Designing a minibinder against a DUF5318 domain-containing protein from Actinomycetota

Target sequence: MSSSSVRRDQAPEIDLVLDPAKPRAILEFALERNSVLAAIRSSENLVEDPCDAHPYLLKAANFHGELTTRECPVCETQPLVELRYVYGKELGPYSGRIKSKFELDQMAYRHGNLKVFVVEVCTGCSWNYLIRSYAIGDGRARKPLRRSRDWLD

Starting binder sequence: QDYAEFANLTREEFLEELDRFERAMERRAESEEEESSSSFSPSNITPRQLRRFINLIVYFHEYYLQ

Modelled complex:
């Protein structure tokens, strides 16, 4: 009975002919976004001001933000930018970095499974929201990355 | 704006928090496929939880990439 350890690879392995850069396991947080925006319009239901982007998030948005065509839903004076944070065991110490869409498309062909979190930010009024998450990658297991100095230890 | 709740976490504890959030997202996705309940579900992700997760991501990026 020692071989009864059921490994649920749960997701069938992605050796199908898939575009590794095509998002999968997509979660959209649009209903929750609508709820926050409705609360802002009523002005009585807010516990905290949602236009509260931390200075670090605003700095990231200014340096790495990818401009969108969508107007800020709160101030209505400028377009939103998007930030894509990427996580994955294969990324090792580089997990959690911000990457552009172009960089993520390329990374999808070099990594088996990466998780991406998309945060929208208004650099004018500090609105910020996690609009979706998704996975990318080709499903092939690879060893985690290491910093170059780690090789000498 | 106050990251005090994250200040004492190790890198591993941060990753455990991310894992918990991902599991919560998976449970939400599963319940949406089969539950048509008109009432609330305790496993639903709330806007406040999403805001907390943004703060976790931002703190991790700043704290662990230096």
């Amino acid at each position: 009975m020692s071989s009864s350890s059921v490994r649920r690879d749960q997701a069938p392995e992605i050796d199908l002919v898939l575009d590794p850069a095509k998002p999968r396991a997509i979660l959209e947080f649009a209903l929750e976004r609508n709820s926050v925006l409705a609360a802002i319009r009523s002005s009585e239901n807010l516990v905290e001001d949602p236009c509260d982007a931390h200075p670090y998030l605003l700095k990231a948005a200014n340096f790495h933000g990818e401009l969108t065509t969508r107007e800020c839903p709160v101030c209505e004076t400028q377009p939103l930018v998007e930030l894509r944070y990427v996580y994955g065991k294969e990324l090792g110490p580089y997990s959690g970095r911000i990457k552009s869409k172009f960089e993520l498309d390329q990374m999808a062909y070099r990594h088996g499974n990466l998780k991406v979190f998309v945060v929208e930010v208004c650099t004018g009024c500090s609105w910020n929201y996690l609009i979706r998450s998704y996975a990318i990658g080709d499903g092939r297991a690879r060893k985690p990355l290491r910093r170059s100095r780690d090789w000498l230890d | 704006q106050d990251y005090a709740e994250f200040a004492n976490l190790t890198r591993e504890e941060f990753l455990e928090e991310l894992d918990r959030f991902e599991r919560a997202m998976e449970r939400r996705a599963e319940s949406e496929e089969e539950e048509s309940s008109s009432s609330f579900s305790p496993s639903n992700i709330t806007p406040r939880q999403l805001r907390r997760f943004i703060n976790l991501i931002v703190y991790f990026h700043e704290y662990y990439l230096q």

All structures and outcomes here are computed predictions, and none has been tested by experiment.

The first candidate is R11E/F21L/I54R/E62D. The binder's Arg11 hydrogen-bonds to the backbone of target Gly92, while Phe21 touches target Leu130, Ile54 target Val119, Tyr129 and Leu130, and Glu62 target Tyr56. The predicted loss is large, and no reliable binding pose emerges. Forcing a charge into the hydrophobic site around position 54 is a plausible cause, though any of the swaps could contribute.

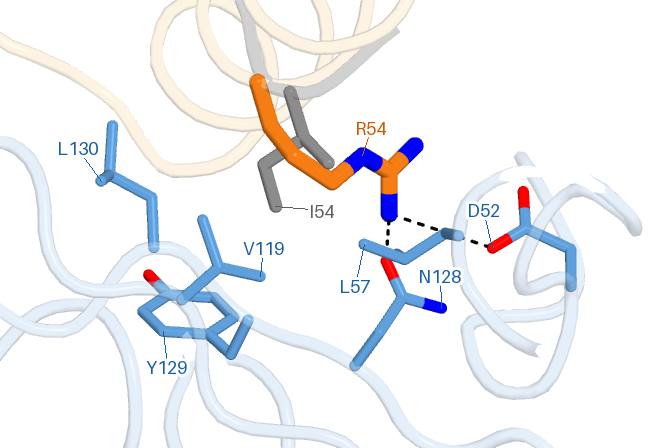
I54R beside target Val119, Tyr129 and Leu130, with the old side chain gray, the new one orange and target residues blue. Here and below, any dashes link polar atoms that lie close in one sampled model; a bond that most other predictions lack is treated as absent in the text.

E22I/R28I replaces the binder's Glu22, which grazes target Lys115 and Phe117, and Arg28, which lies on target Phe29 and forms a salt bridge with Glu32. The pair is predicted to be harmless but no better, and is set aside. Ile22 reaches target Tyr87 and Phe117, and Ile28 meets target Leu27, so new hydrophobic contact may offset the lost salt bridge.

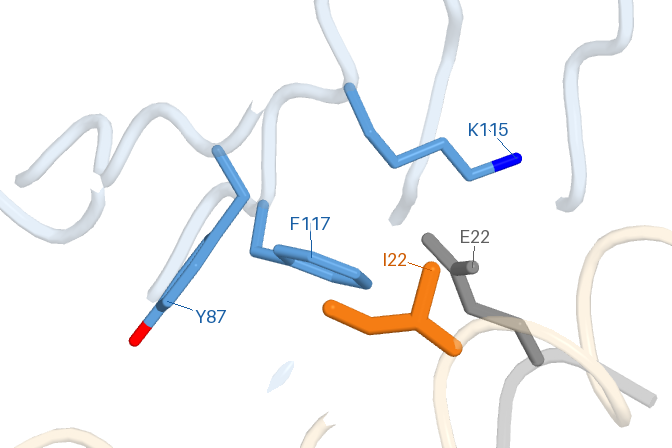
E22I with target Tyr87, Lys115 and Phe117.

In V58K/L65Y, the outgoing Val58 sits against target Tyr56 and Leu57, and Leu65 against target Arg97. This is predicted to be very harmful, leaving the binder's placement uncertain. Lysine probably suits the nonpolar patch poorly, although the tyrosine may share the blame.

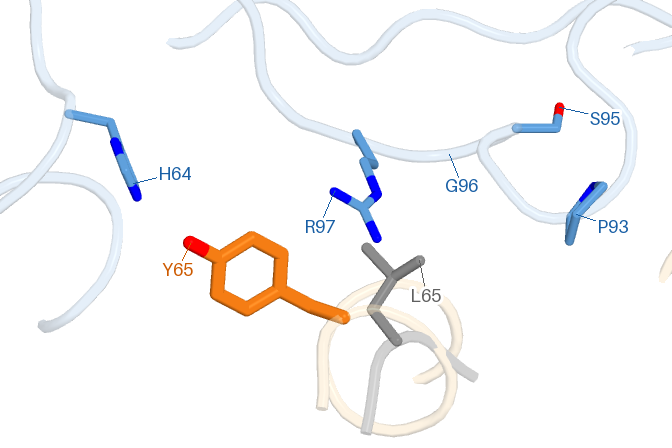
L65Y laid onto the earlier design's pose, near target Pro93, Gly96 and Arg97.

F60L/L65F changes the binder's Phe60, which rests on target Tyr87 and Gly96, along with Leu65, the neighbor of target Arg97. A large predicted loss follows. Phe65 still touches that arginine, but Leu60 makes no lasting contact, suggesting that the site needs the reach and flat face of a ring.

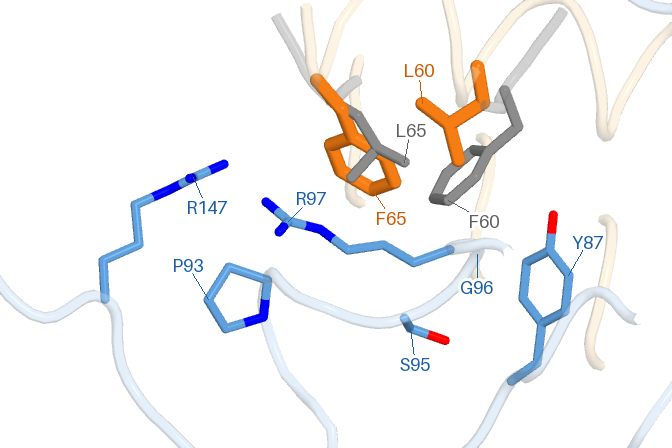
L65F and F60L with target Tyr87, Gly96 and Arg97.

Next comes Y3F/L18V, where the binder's Tyr3 lies against target His54 and Tyr56, and Leu18 against target Tyr87. The result is a predicted gain, and this becomes the working design. Phe3 keeps the same partners, while Val18 adds target Phe117. The binder's Leu15, Phe21 and Glu22 also settle onto target Tyr87, Phe117 and Lys115, respectively. The shorter valine may let the second helix sit closer, though neither swap is tested alone.

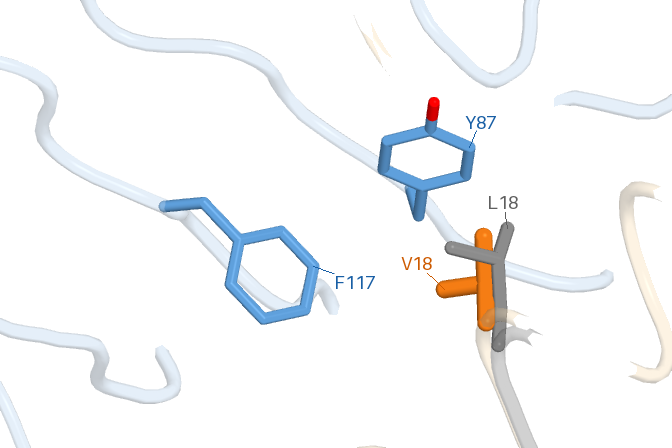
L18V with target Tyr87 and Phe117.

R11D/I54M/V58M/H61Y alters the binder's Arg11, on target Gly92 and Pro93, and its third helix. There Ile54 contacts target Val119, Tyr129 and Leu130, Val58 target Tyr56 and Leu57, and His61 target Tyr85, Arg97 and Ile98. The set is predicted to be severely harmful and yields no dependable pose. Longer side chains may crowd the helix face, and aspartate cannot reproduce arginine's hydrogen bond to a backbone carbonyl.

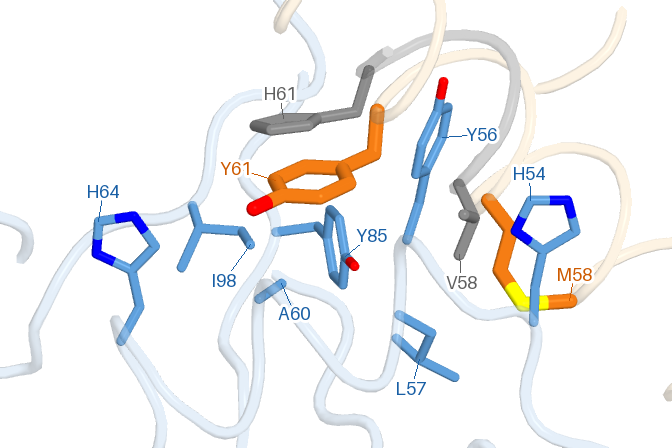
H61Y and V58M with target Tyr56, Leu57, Tyr85 and Ile98.

I45V/V58T trims the binder's Ile45, which only brushes target Glu32, and adds polarity at Val58, on target Tyr56 and Leu57. These swaps are predicted to be harmless, and the working design stays as it is. Both positions keep their contacts, and the binder's Glu62 pairs with target Lys59. Threonine has nearly valine's shape, which likely explains why it fits.

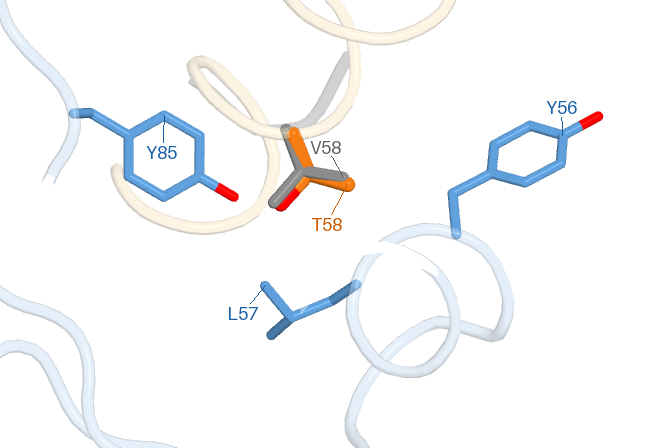
V58T with target Tyr56, Leu57 and Tyr85.

F3H/V58L involves two binder residues that share target Tyr56, with Phe3 also touching target His54 and Val58 target Leu57. Here the predicted loss is heavy, and the pose becomes uncertain. Leucine is hydrophobic but larger and differently branched, so shape may matter most at 58. The more polar histidine could also be responsible.

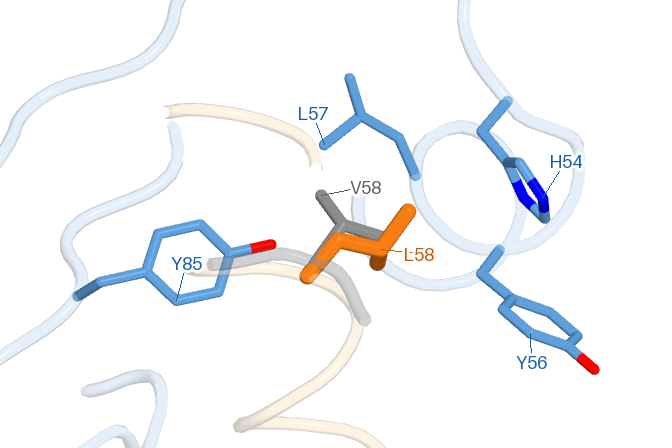
V58L with target His54, Tyr56, Leu57 and Tyr85.

With F3V/I57Y, the binder gives up Phe3, on target His54 and Tyr56, and Ile57, on target Tyr85 and Tyr87. The combination is predicted to be very harmful, with no convincing complex. Valine may be too short at 3, or tyrosine too bulky for a space already lined with rings.

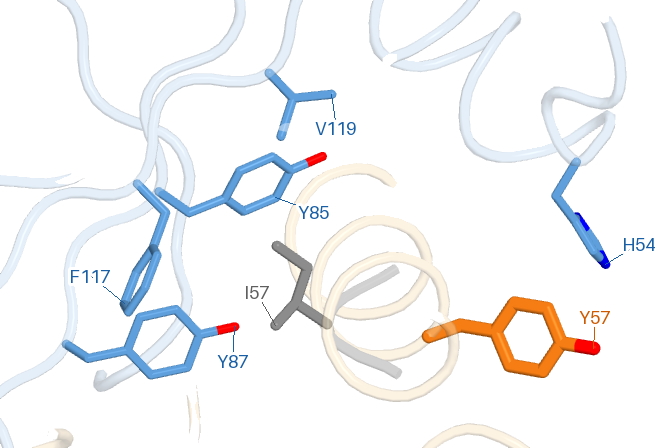
I57Y with target Tyr85, Tyr87 and Phe117.

R51E/F60I reverses the charge of the binder's Arg51, which bridges to target Glu48 and Asp52, and replaces Phe60, on target Tyr87 and Gly96. It brings a large predicted loss and no trustworthy pose. Glutamate would be expected to repel those acidic partners, and the ring at 60 is missing again.

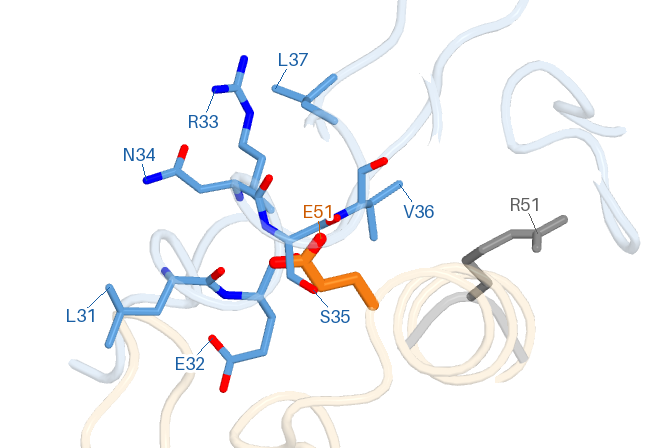
R51E laid onto the earlier design's pose, with target Glu32, Arg33 and Val36.

R48M/L50V/I54P/F60Y runs along the binder's third helix. Arg48 pairs with target Glu48, Leu50 touches target Phe29, Glu32 and Tyr129, Ile54 target Val119, Tyr129 and Leu130, and Phe60 target Tyr87 and Gly96. The candidate is predicted to be severely harmful and cannot be placed with confidence. Proline, lacking a backbone NH, probably disrupts the helix, so little can be learned about the other swaps.

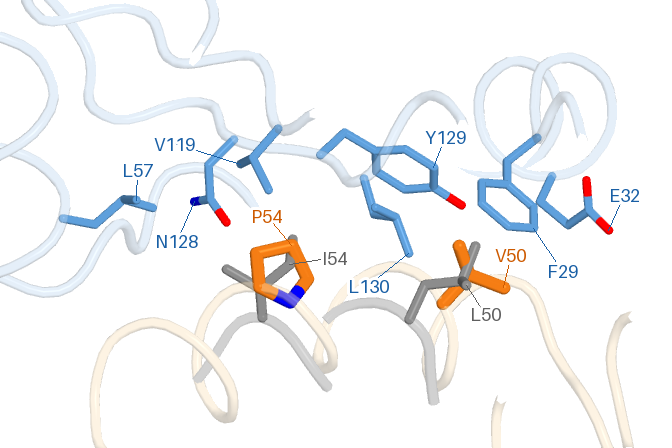
I54P and L50V with target Phe29, Val119, Tyr129 and Leu130.

In V18M/H61W/E62I/L65Q, the binder's Val18 starts on target Tyr87 and Phe117, His61 on target Tyr85, Arg97 and Ile98, Glu62 on target Tyr56, and Leu65 on target Gly96 and Arg97. The outcome is a predicted loss. Gln65 hydrogen-bonds to target Arg97 and the nearby backbone, but Met18 loses target Phe117, Trp61 trades target Arg97 for Ala60, and the binder's Leu15 leaves target Tyr87. The bulkier residues may loosen more packing than the new bonds repay.

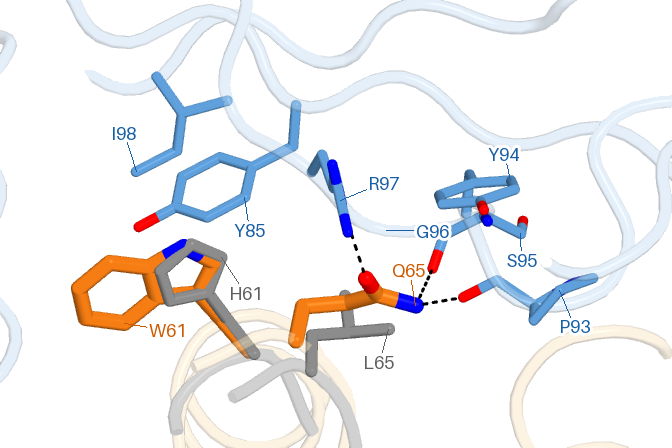
L65Q and H61W with target Tyr85, Pro93, Ser95 and Arg97.

E22L/E26L/R48Q/I54E replaces the binder's Glu22, on target Lys115, and Glu26, which has no stable partner. It also changes Arg48, paired with target Glu48, and Ile54, on target Val119, Tyr129 and Leu130. A steep predicted loss results. Glu54 keeps those neighbors and hydrogen-bonds to the target's Leu130 backbone, but the binder shifts, its Phe21 leaves target Phe117 and Leu130, and the salt bridge at 48 disappears. A hydrogen bond probably cannot pay for burying a carboxylate.

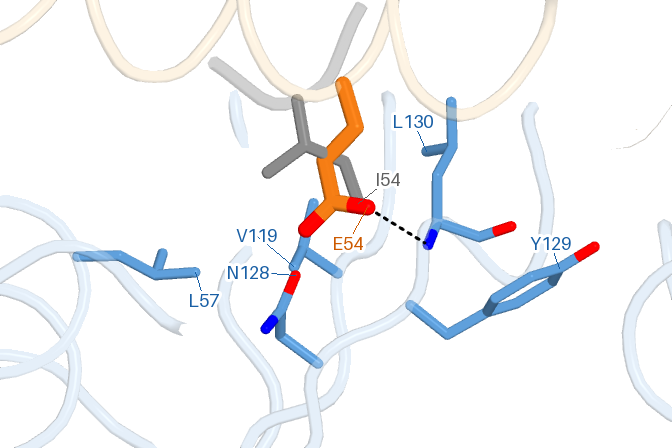
I54E with target Val119, Tyr129 and Leu130.

F21Y/E22P changes adjacent binder residues, Phe21 on target Phe117 and Leu130, and Glu22 on target Lys115. This pair is predicted to be very harmful. Pro22 touches target Lys115 and Phe117, but Tyr21 only skims target Phe29 and Leu130, and the binder's Met25 and Arg28 lose target Phe29 and Glu32, respectively. Proline may distort the helix, or the added hydroxyl may fit the nonpolar site badly.

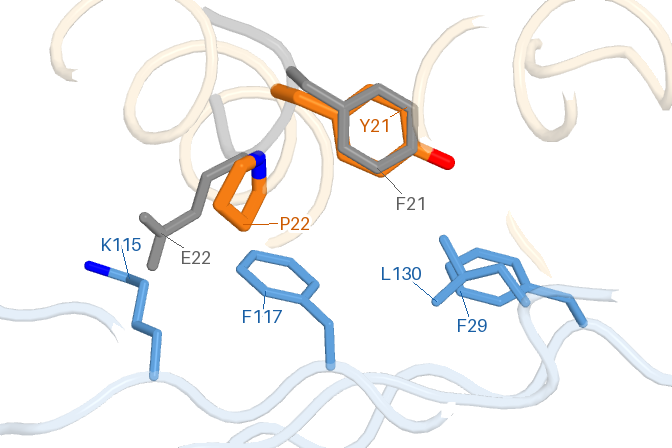
E22P and F21Y with target Phe29, Lys115, Phe117 and Leu130.

In E22S/I45V/R51K/L65N, the binder's Glu22 touches target Lys115, Ile45 grazes target Glu32, Arg51 bridges to target Glu48 and Asp52, and Leu65 lies on target Gly96 and Arg97. Together the swaps are predicted to be helpful, and all enter the working design. Ser22 hydrogen-bonds to target Lys115, which also gains a salt bridge from the binder's Glu26. Lys51 holds target Asp52 and adds hydrogen bonds to Asn128 and the Pro50 backbone, while Asn65 bonds to target Arg97. Val45 settles on target Glu32, and the binder's Ser39 and Phe40 engage target Ile26. Better polar pairing around the hydrophobic center may explain the gain, though no single swap can be credited.

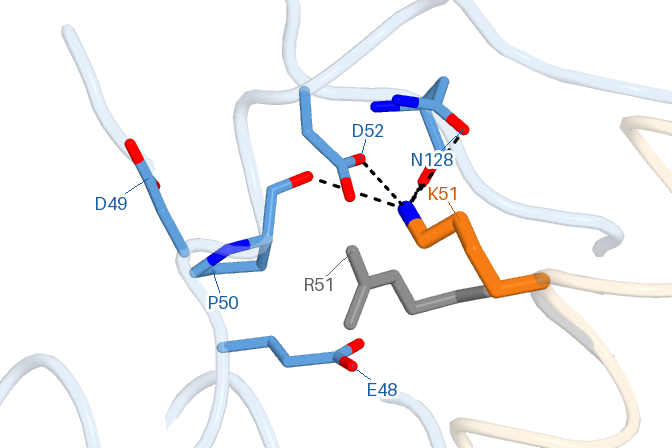
R51K with target Glu48, Pro50, Asp52 and Asn128.

V18L/E26D/S39I/V45R changes the binder's Val18, on target Tyr87 and Phe117, Glu26, paired with target Lys115, Ser39, on target Ile26, and Val45, on target Glu32. The predicted loss is large. Asp26 keeps its salt bridge and Arg45 makes one with target Glu32, but Leu18 loses target Phe117, Ile39 finds no lasting partner, and the binder's Phe40 loses its backbone bonds to target Ile26 and Glu28. Disturbing both loop and helix likely outweighs the new charge pair.

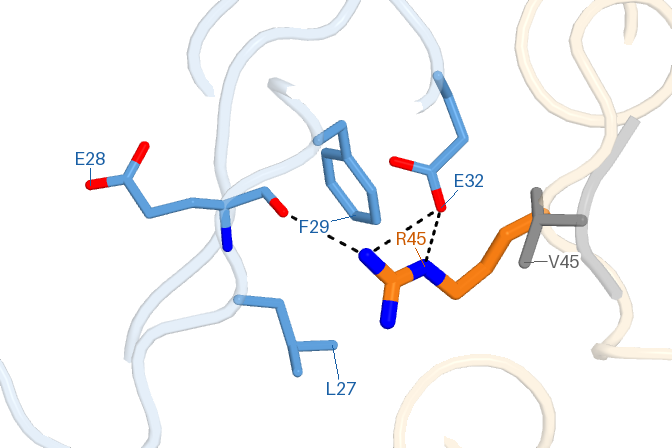
V45R with target Glu28, Phe29 and Glu32.

A4K/E62K puts lysines in place of the binder's Ala4, which has no regular target contact, and Glu62, which touches target Tyr56 and pairs with Lys59. The change is predicted to be harmless but is not kept. Lys4 finds no partner and Lys62 still lies on target Tyr56, suggesting that the lost salt bridge matters little.

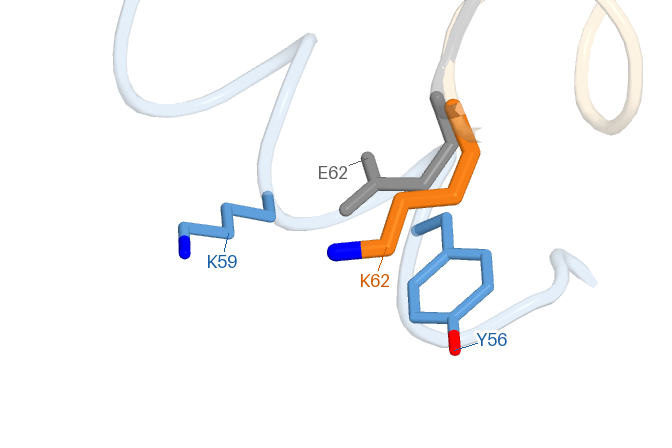
E62K with target Tyr56 and Lys59.

In M25A/R48Y/F53Y/F60L, the binder's Met25 begins on target Phe29, Arg48 on target Glu48, Phe53 on target Phe117 and Leu130, and Phe60 on target Tyr87 and Gly96. A major predicted loss follows, with no credible pose. Shrinking two hydrophobic residues and adding a hydroxyl at 53 could each weaken the packing.

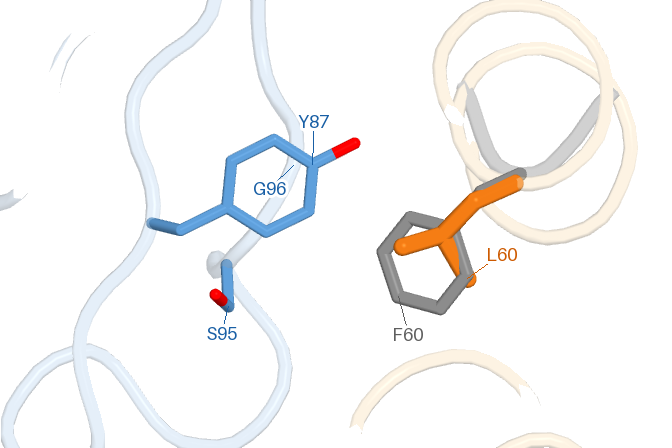
F60L with target Tyr87, Ser95 and Gly96.

P47N/E62K replaces the binder's Pro47, on target Val36, and Glu62, beside target Tyr56 and Lys59. It is predicted to be harmless, leaving the working design unchanged. Asn47 keeps target Val36 and hydrogen-bonds to Tyr129, while Lys62 stays on target Tyr56. The binder's Ser39 and Phe40 lose their hold on the target, however, so the changes may cancel.

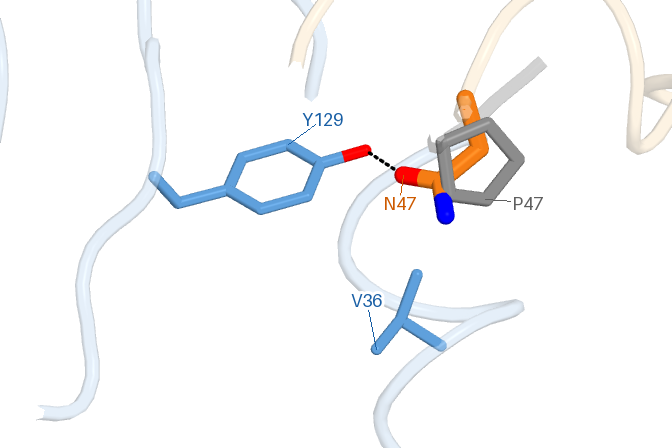
P47N with target Val36 and Tyr129.

The best design overall carries Y3F/L18V/E22S/I45V/R51K/L65N. It is a large predicted gain over the start, and its interface is modelled with confidence.

Final binder sequence: QDFAEFANLTREEFLEEVDRFSRAMERRAESEEEESSSSFSPSNVTPRQLKRFINLIVYFHEYYNQ

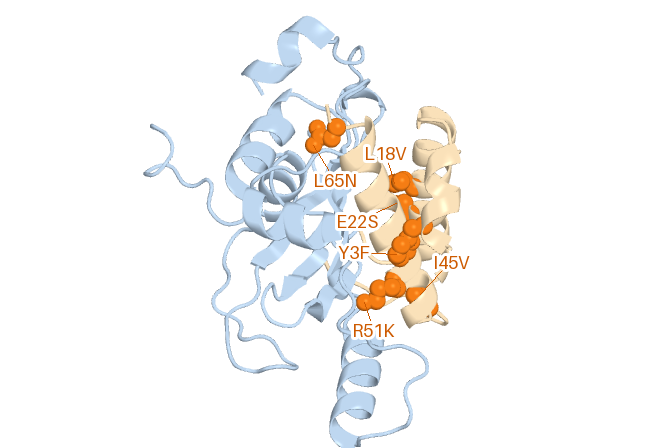
The final complex, with the target pale blue, the binder pale orange and side chains that differ from the start as orange spheres.

Because swaps always come in groups, the lessons for individual positions are inferences. The predictions favor a closely fitted hydrophobic face, with the binder's Phe21, Leu50, Phe53 and Ile54 covering the target's Phe29, Phe117, Val119, Tyr129 and Leu130, and its Ile57, Phe60 and His61 around target Tyr85 and Tyr87. They favor phenylalanine at binder position 3 and compact, branched side chains elsewhere, namely valine at 18 and valine or threonine at 58.

Around the rim, the predictions favor arginine at binder position 11 for the target's Gly92 backbone, positive charges at 48 and 51 for target Glu48 and Asp52, Ser22 and Glu26 for target Lys115, and asparagine at 65 for target Arg97. Binder positions 4, 28, 47 and 62 appear more forgiving. They argue against charges at 54 or 58, extra bulk at 18, 57, 58 or 61, proline in the middle of a helix, and replacing Phe60.